# Substitutions in a minibinder against a Streptomyces anti-sigma factor antagonist

The target is an anti-sigma factor antagonist from Streptomyces, or possibly one domain of it: MDVTAGRGRCGVGVEAGEVTWVRVRGEMDPVGARTLRRALLEALERPGTREVAVDLRELVFCDSAGLNALLVARLVAVAGGRVLRLVAPGRQVTRLLEITGADCVFTVGDR

The starting binder has 78 residues: MVEEVISAIPFSSPPSPETAERARRLIERWARELGGRFDEASREALAGELSEVLRAGGLSEDDVYAAAAYLRAYLRNQ

A model of the two together, with the target as the first chain:
């Protein structure tokens, strides 16, 4: 399911499956962060999904609202026994995770 | 269980102590009445009632949604 955040500079796409992919692109803004938050929580509640993989390759800029969306999703994933994995964060996003200490709480990979 | 659910939710604006207590009592009542056994319908119903308590307590729709999602996930995984 593709969720359009097209009114802002941030896009969020969803490809449902046993591993549901949530792709985030562009520059995070308040609309994008809310869209991302909702997409992640919906993906984590999907009956057939065991893992949610968040593809961050095309996310150029992430702010505290975007980080909060990821952190909320992590808590829901843990509560429900599901896997949340971050994939391919770019330079700015990686720095944000490191500065905030969030890199210690997420599973991060290339694929 | 009840303490963990309410305290674990990363609210942007945390509920007042009164609202948190109402939420706690709600969840405790349902858990007692159902003997801790929740099926999909009862999880949805409780999440709906929690949403109403939190909304009445002035929490944002984003916080209400996240709390409901957390509760459903927690109860499903018991």
């Amino acid at each position: 399911m593709d969720v359009t955040a097209g009114r802002g500079r941030c896009g969020v796409g969803v490809e449902a499956g046993e591993v549901t992919w949530v792709r985030v692109r562009g520059e995070m803004d308040p609309v994008g962060a809310r869209t991302l938050r909702r997409a992640l929580l919906e993906a984590l509640e999907r009956p057939g999904t065991r893992e949610v993989a968040v593809d961050l390759r095309e996310l150029v800029f992430c702010d505290s609202a975007g980080l909060n969306a990821l952190l909320v999703a992590r808590l829901v994933a843990v509560a429900g026994g599901r896997v949340l994995r971050l994939v391919a964060p770019g330079r700015q996003v990686t720095r944000l995770l490191e500065i905030t200490g969030a890199d210690c709480v997420f599973t991060v990979g290339d694929r | 269980m009840v303490e963990e659910v309410i305290s674990a939710i990363p609210f942007s604006s945390p509920p007042s102590p009164e609202t948190a207590e109402r939420a706690r009592r709600l969840i405790e009542r349902w858990a007692r009445e159902l003997g801790g056994r929740f099926d999909e319908a009862s999880r949805e119903a409780l999440a709906g009632e929690l949403s109403e308590v939190l909304r009445a307590g002035g929490l944002s729709e984003d916080d209400v949604y996240a709390a409901a999602a957390y509760l459903r996930a927690y109860l499903r995984n018991q």

The site is largely helical. Target Leu41, Val72, Leu75, Val76 and Ala79 form a hydrophobic surface, accompanied by the charged target residues Arg34, Arg37, Arg38 and Glu45. The starting binder meets it mainly through helix 4, with Pro10 contributing from helix 1. Residues belong to the binder unless labelled as the target's.

All structures and effects on binding described here are computed predictions, with nothing measured. Each variant is made from, and compared with, the baseline, meaning the best design so far.

## Variant 1: Ala66 to Tyr, Ala73 to Leu

The expectation is that this pair greatly weakens binding. In helix 4, Ala66 grazes target Arg37, Leu41 and Val72, while Ala73 rests against target Ala79. The variant has no reliable modelled placement. Larger side chains may not fit here, although either substitution could be responsible.

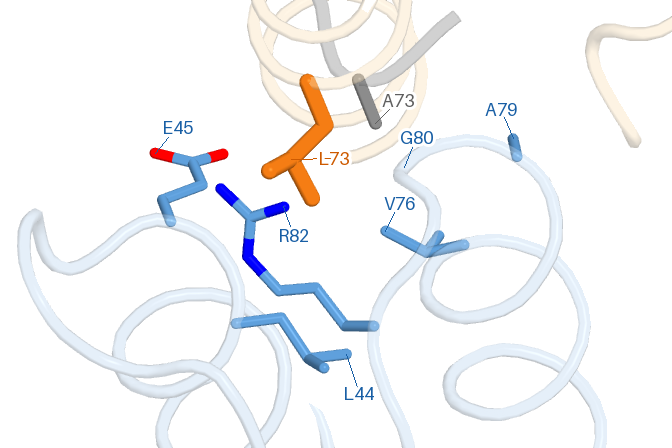
Ala73 to Leu is shown near target Val76, Ala79 and Gly80, with the old side chain gray, the new one orange and target residues blue. Throughout, dashed lines are the polar contacts of just the one model drawn; the text goes by what most predictions agree on, which may be fewer bonds.

## Variant 2: Ala69 to Lys, Arg72 to His, Ala73 to Gly

With these substitutions present, the binder's predicted hold loosens sharply. Ala69 lies at the edge of contact with target Leu41, Glu45 and Val76, and Arg72 forms a salt bridge with that glutamate. No dependable complex emerges. Histidine, shorter and mostly neutral, probably sacrifices the bridge, while lysine may crowd the surface and glycine may destabilize helix 4.

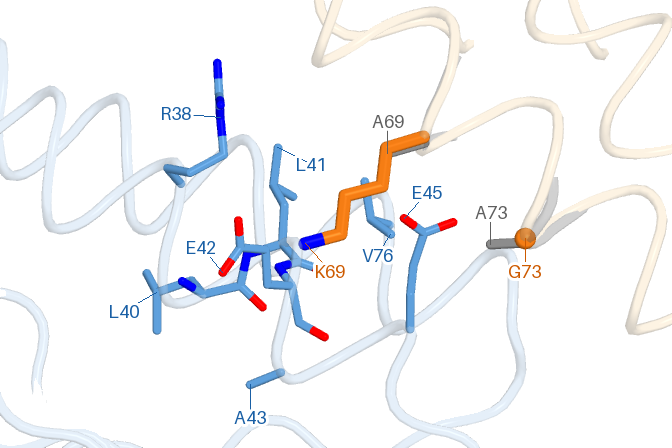
Ala73 to Gly and Ala69 to Lys are shown with target Leu41, Glu45 and Val76.

## Variant 3: Met1 to Pro, Glu4 to Asn, Ala69 to Val

For this set, the direction of predicted binding is steeply downward. The N-terminal positions 1 and 4 make no lasting contact before or after. Val69 loses alanine's marginal contacts, and a backbone hydrogen bond appears between Pro10 and target Asn68. The binder may have shifted, but the contacts do not reveal why.

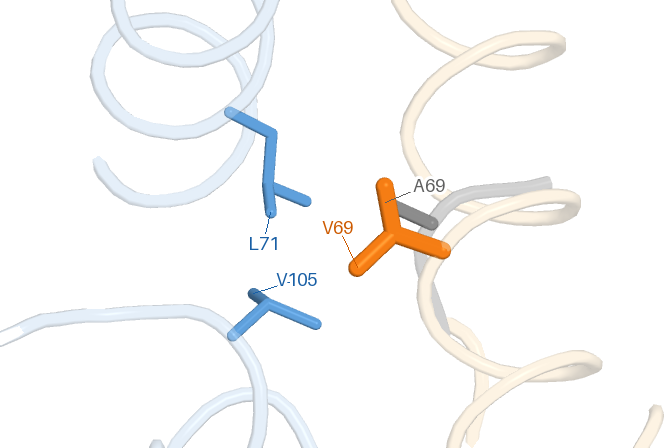
Ala69 to Val is shown with target Leu71 and Val105.

## Variant 4: Arg72 to Lys, Ala73 to Ser

The prediction is that these substitutions weaken binding. Lys72 keeps the salt bridge to target Glu45, and Ser73 still lies against target Ala79. However, binder Glu44 now approaches target Glu45. Repulsion between the acids, or a hydroxyl at a nonpolar contact, could explain the loss.

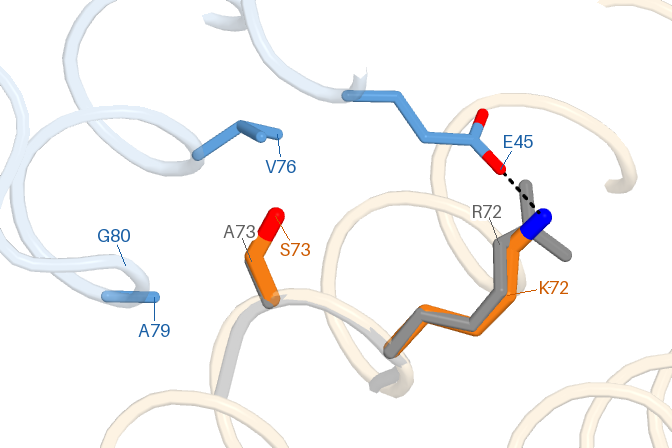
Ala73 to Ser and Arg72 to Lys are shown with target Glu45 and Ala79.

## Variant 5: Arg43 to Ile, Ala69 to Val, Tyr70 to Phe

Given these three changes, the modelled hold tightens, and the variant becomes the baseline. Val69 packs against target Leu41, Glu45 and Val76, which alanine only brushes. Phe70 retains tyrosine's contacts with target Leu75, Val76 and Ala79, a nonpolar patch suited to a ring without a hydroxyl. Position 43, in helix 3, stays outside the interface, and Arg76 no longer sits near the like charge of target Arg82.

Fuller packing is a plausible cause, but Val69 also occurs in variant 3, so it does not guarantee a gain.

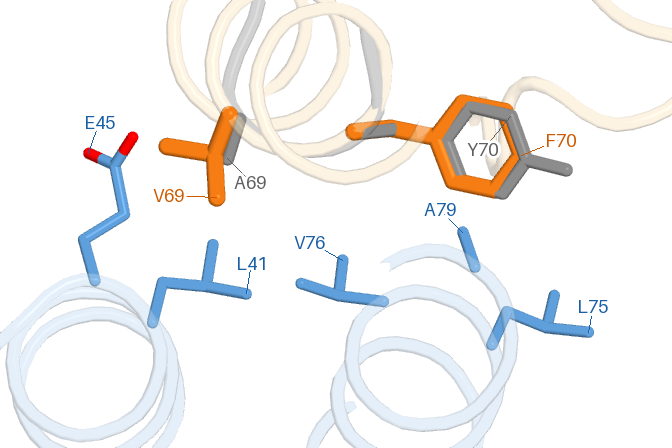
Tyr70 to Phe and Ala69 to Val are shown with target Leu41, Glu45, Leu75, Val76 and Ala79.

## Variant 6: Trp30 to Tyr, Gly48 to Ala, Leu59 to Val

Predicted binding moves upward, and all three substitutions are carried forward. The positions lie in helix 2, helix 3 and a loop, respectively. None engages the target before or after, so contacts do not explain the gain. An effect on the fold is possible, since alanine favors helices more than glycine does.

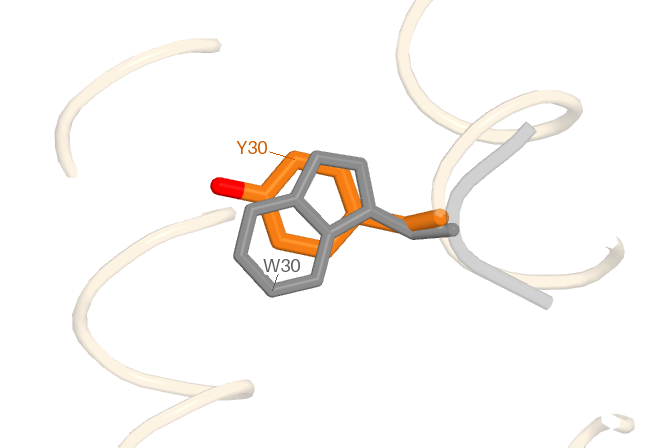
Trp30 to Tyr is shown with no target residue near enough to draw.

## Variant 7: Ala8 to Phe, Pro10 to Arg

This pair is expected to strengthen binding, and it joins the baseline. Where Ala8 makes no lasting contact, Phe8 reaches target Val72, Leu75 and Val76. Arg10 gives up proline's contact with target Val72, and Ser12 loses a hydrogen bond to target Arg37. Meanwhile, the unchanged Phe11 settles onto target Leu71, Val72 and Leu75. Helix 1 now covers hydrophobic surface with two rings, which probably outweighs the losses.

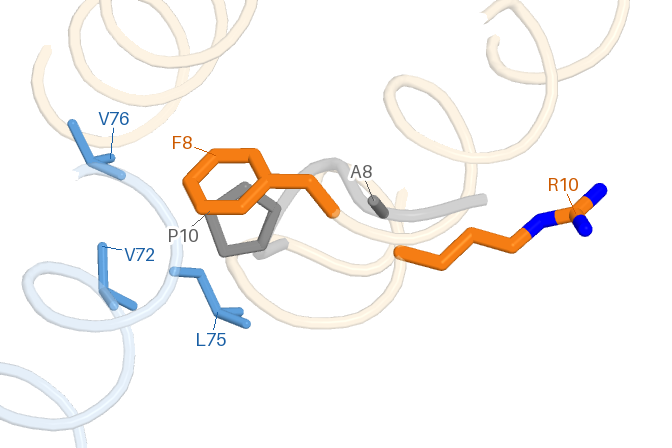
Ala8 to Phe and Pro10 to Arg are shown with target Val72, Leu75 and Val76.

## Variant 8: Phe8 to Ala, Pro14 to Asp, Val69 to Ala

With this combination, the predicted hold loosens. Ala8 loses all of the ring's contacts, and Ala69 only skims target Glu45 and Val76. Loop position 14 remains out of contact. Reduced hydrophobic packing is the likely cost, despite added packing between Asp62 and target Arg34.

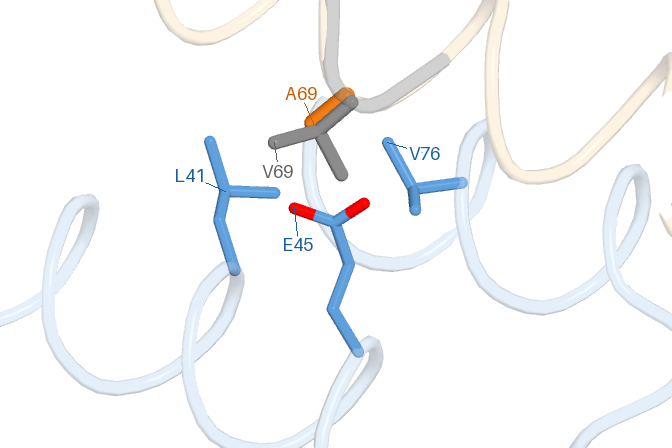
Val69 to Ala is shown with target Leu41, Glu45 and Val76.

## Variant 9: Asp62 to Gln, Tyr65 to Trp, Asn77 to Thr

The computed effect on binding is strongly downward. Gln62 loses the salt bridge to target Arg34. Tyr65 lies against target Arg38 and Leu41, whereas Trp65 meets target Leu41 and Glu42. Thr77 lacks asparagine's hydrogen bond to the backbone of target Ala79. Val69 also leaves target Leu41, and Arg76 loses a bridge to target Glu45, suggesting disruption all along helix 4.

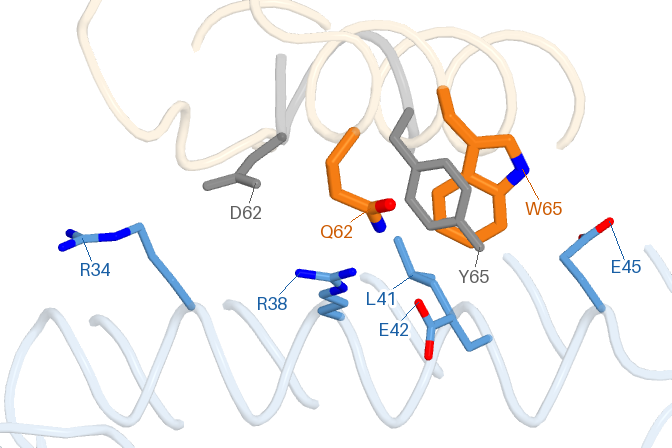
Tyr65 to Trp and Asp62 to Gln are shown with target Arg34, Arg38, Leu41 and Glu42.

## Variant 10: Asp62 to Ser, Arg72 to His, Tyr74 to Arg

The expectation here is much weaker binding. The substitutions remove charged partners of target Arg34 and Glu45 and introduce a charge where Tyr74 meets target Ala79. Any of these could matter, but the variant's placement is too uncertain to assign contacts.

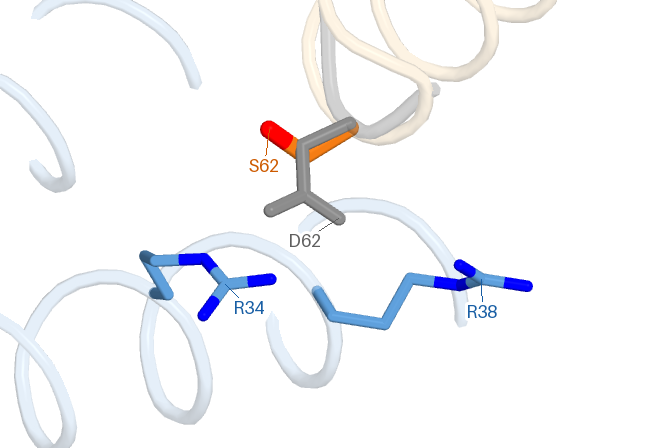
Asp62 to Ser is shown with target Arg34 and Arg38.

## Variant 11: Pro14 to Asp, Val69 to Ala

With both changes present, the predicted hold stays about the same, and the baseline is retained. Position 14 remains away from the target. Ala69 gives up valine's close packing, while Tyr65 gains a possibly compensating hydrogen bond to target Glu45. Variant 8 differs from this one only by Phe8 to Ala, so its loss points to the value of Phe8.

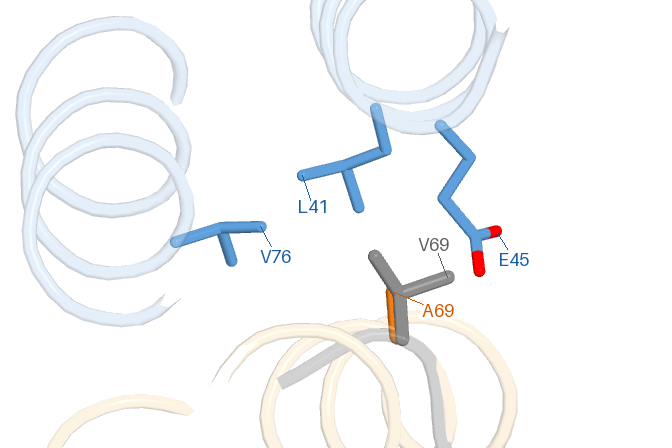
Val69 to Ala is shown beside target Leu41, Glu45 and Val76.

## Variant 12: Ile27 to Leu, Ser60 to Asp, Val69 to Ala

Predicted binding moves in neither direction appreciably, so the baseline stands. Position 27 in helix 2 and loop position 60 make no lasting contact in either form. Ala69 again touches the target only lightly, and Tyr65 again bonds to target Glu45. Valine thus appears dispensable in this background.

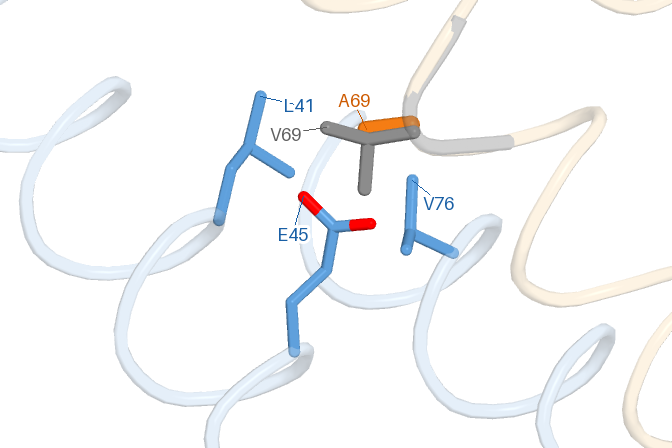
Val69 to Ala is drawn with target Leu41, Glu45 and Val76.

## Variant 13: Asp62 to Asn, Arg72 to Glu, Asn77 to His

The prediction is that this trio severely weakens binding. No trustworthy arrangement is found, so the reasons are inferred. Asn62 removes the charge facing target Arg34, Glu72 would confront target Glu45 with a like charge, and His77 may not reproduce the hydrogen bond to target Ala79.

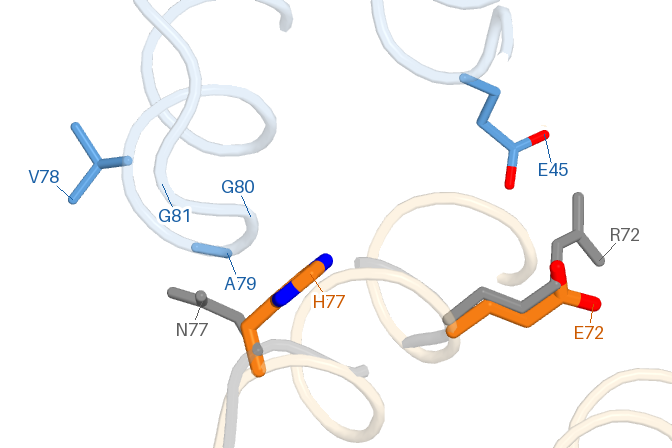
Asn77 to His and Arg72 to Glu are shown with target Glu45, Ala79 and Gly80.

## Variant 14: Phe8 to Met, Phe11 to Leu, Asp62 to Trp

Once these substitutions are made, the modelled hold loosens greatly. Of Phe8's three partners, Met8 keeps only target Leu75. Leu11 preserves its position's packing partners and adds a backbone hydrogen bond with target Asn68. Trp62 lies against target Arg34 and Arg37 but cannot form a salt bridge. The new contacts apparently fail to replace the lost charge pair and aromatic coverage.

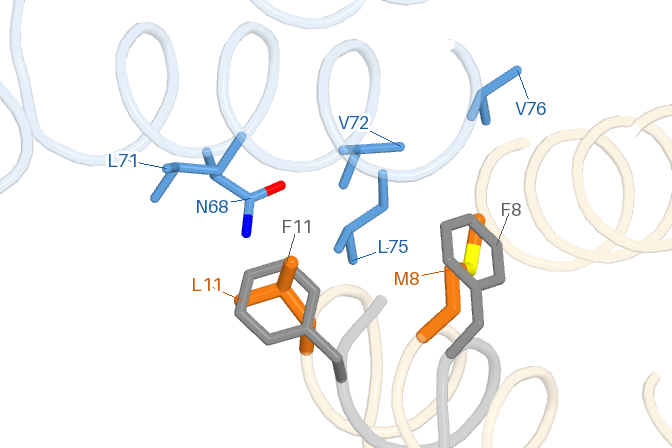
Phe11 to Leu and Phe8 to Met are shown with target Asn68, Leu71, Val72 and Leu75.

## Variant 15: Phe8 to Gln, Ala73 to Asp

The direction of computed binding is sharply downward. Both baseline residues cover nonpolar surface, Phe8 at target Val72, Leu75 and Val76, and Ala73 at target Ala79. The variant cannot be placed reliably, perhaps because burying an amide and a carboxylate there strips them of water without supplying polar partners.

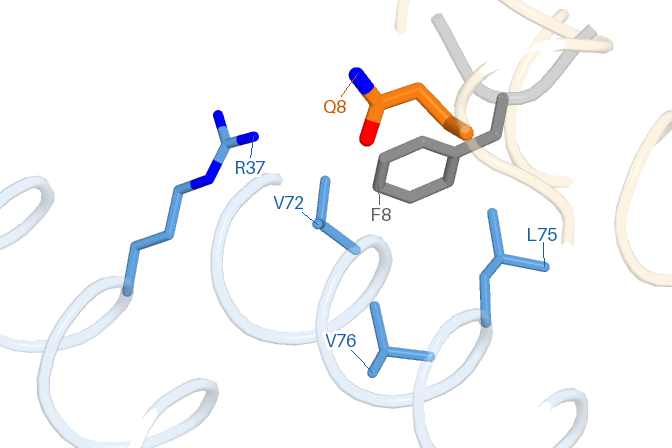
Phe8 to Gln is shown with target Val72, Leu75 and Val76.

## Variant 16: Phe11 to Tyr, Ala66 to Ser, Arg72 to Tyr

These changes are expected to weaken binding greatly. The binder adopts a different orientation. Tyr11 leaves the hydrophobic patch and merely brushes target Pro30, Ser66 meets target Ala65 instead of grazing target Arg37 and Leu41, and Tyr72 has no lasting partner. The lost salt bridge and added hydroxyls may together disfavor the original fit.

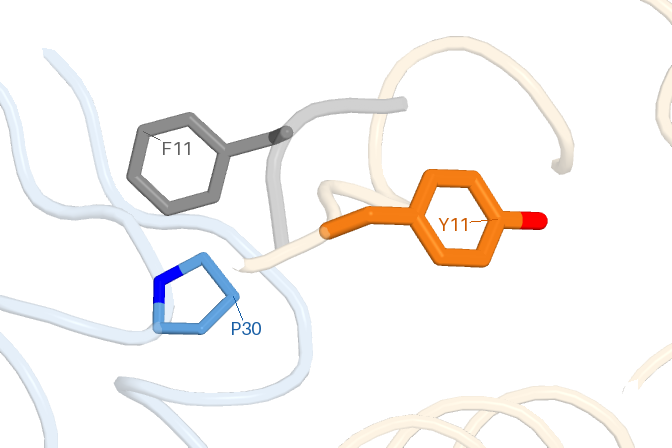
Phe11 to Tyr is shown with target Pro30.

## Variant 17: Val69 to Phe, Ala73 to Asn

With this pair present, the predicted hold becomes far looser. Val69 already fits against target Leu41, Glu45 and Val76, as Ala73 does against target Ala79. Enlarging both leaves no credible complex. As in variant 1, extra bulk may keep helix 4 from seating.

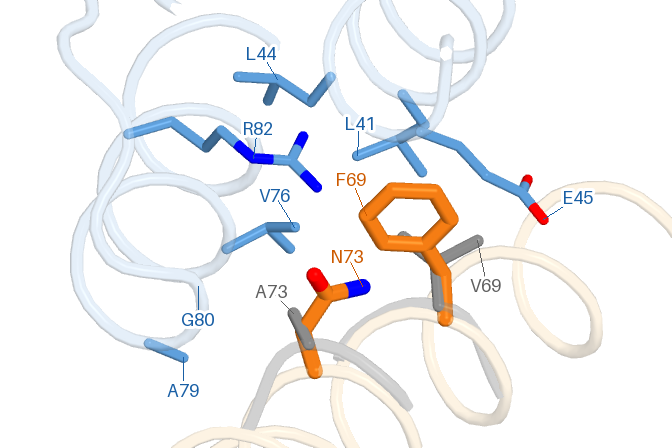
Val69 to Phe and Ala73 to Asn are shown with target Leu41, Glu45, Val76 and Ala79.

## Variant 18: Phe8 to Val, Ala66 to Glu, Arg72 to Tyr

Predicted binding falls steeply. The new contacts cannot be assigned with confidence. Valine probably lacks Phe8's reach, Glu66 adds bulk and charge near target Leu41, and Tyr72 cannot form a salt bridge with target Glu45.

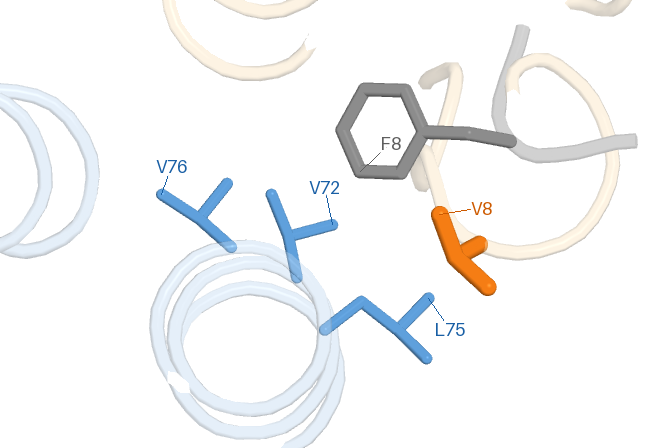
Phe8 to Val is shown with target Val72, Leu75 and Val76.

## The resulting design

Variant 7 is the best overall, with a confidently modelled interface and far better predicted binding than the start. It carries Ala8 to Phe, Pro10 to Arg, Trp30 to Tyr, Arg43 to Ile, Gly48 to Ala, Leu59 to Val, Ala69 to Val and Tyr70 to Phe.

Its sequence is: MVEEVISFIRFSSPPSPETAERARRLIERYARELGGRFDEASIEALAAELSEVLRAGGVSEDDVYAAAVFLRAYLRNQ

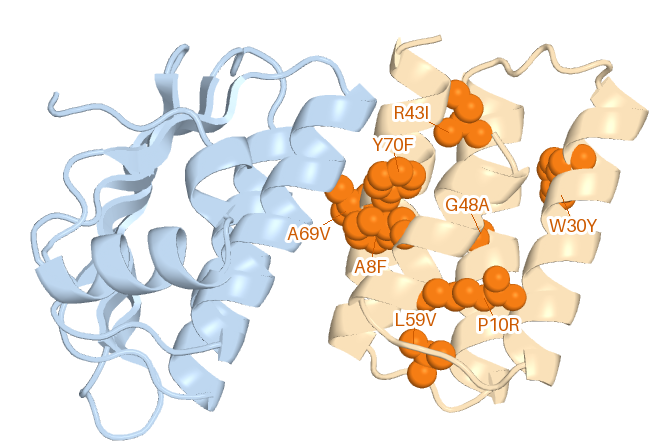
The whole complex is shown with the target pale blue, the binder pale orange and side chains that differ from the start as orange spheres.

## What this target wants from a binder

The predictions favor aromatic coverage of target Leu71, Val72, Leu75, Val76 and Ala79, supplied by Phe8, Phe11 and Phe70. Phe8 has the clearest individual support. Tyr65 extends the packing to target Arg38 and Leu41, and Tyr74 adds to it at target Ala79. Between these rings, helix 4 fares best with small residues: alanine at 66 and 73, and valine or alanine at 69.

Around this core, the predictions favor complementary polar groups. Asp62 pairs with target Arg34, Asp63 with target Arg37, and both Arg72 and Arg76 with target Glu45, while Asn77 bonds to the backbone of target Ala79.

The changes to avoid are smaller or polar residues at 8, bulky or polar ones at 66, 69 and 73, and loss of the matching charge at 62 or 72. Most of these occur only alongside other substitutions, so they describe a predicted pattern, and their separate costs remain uncertain.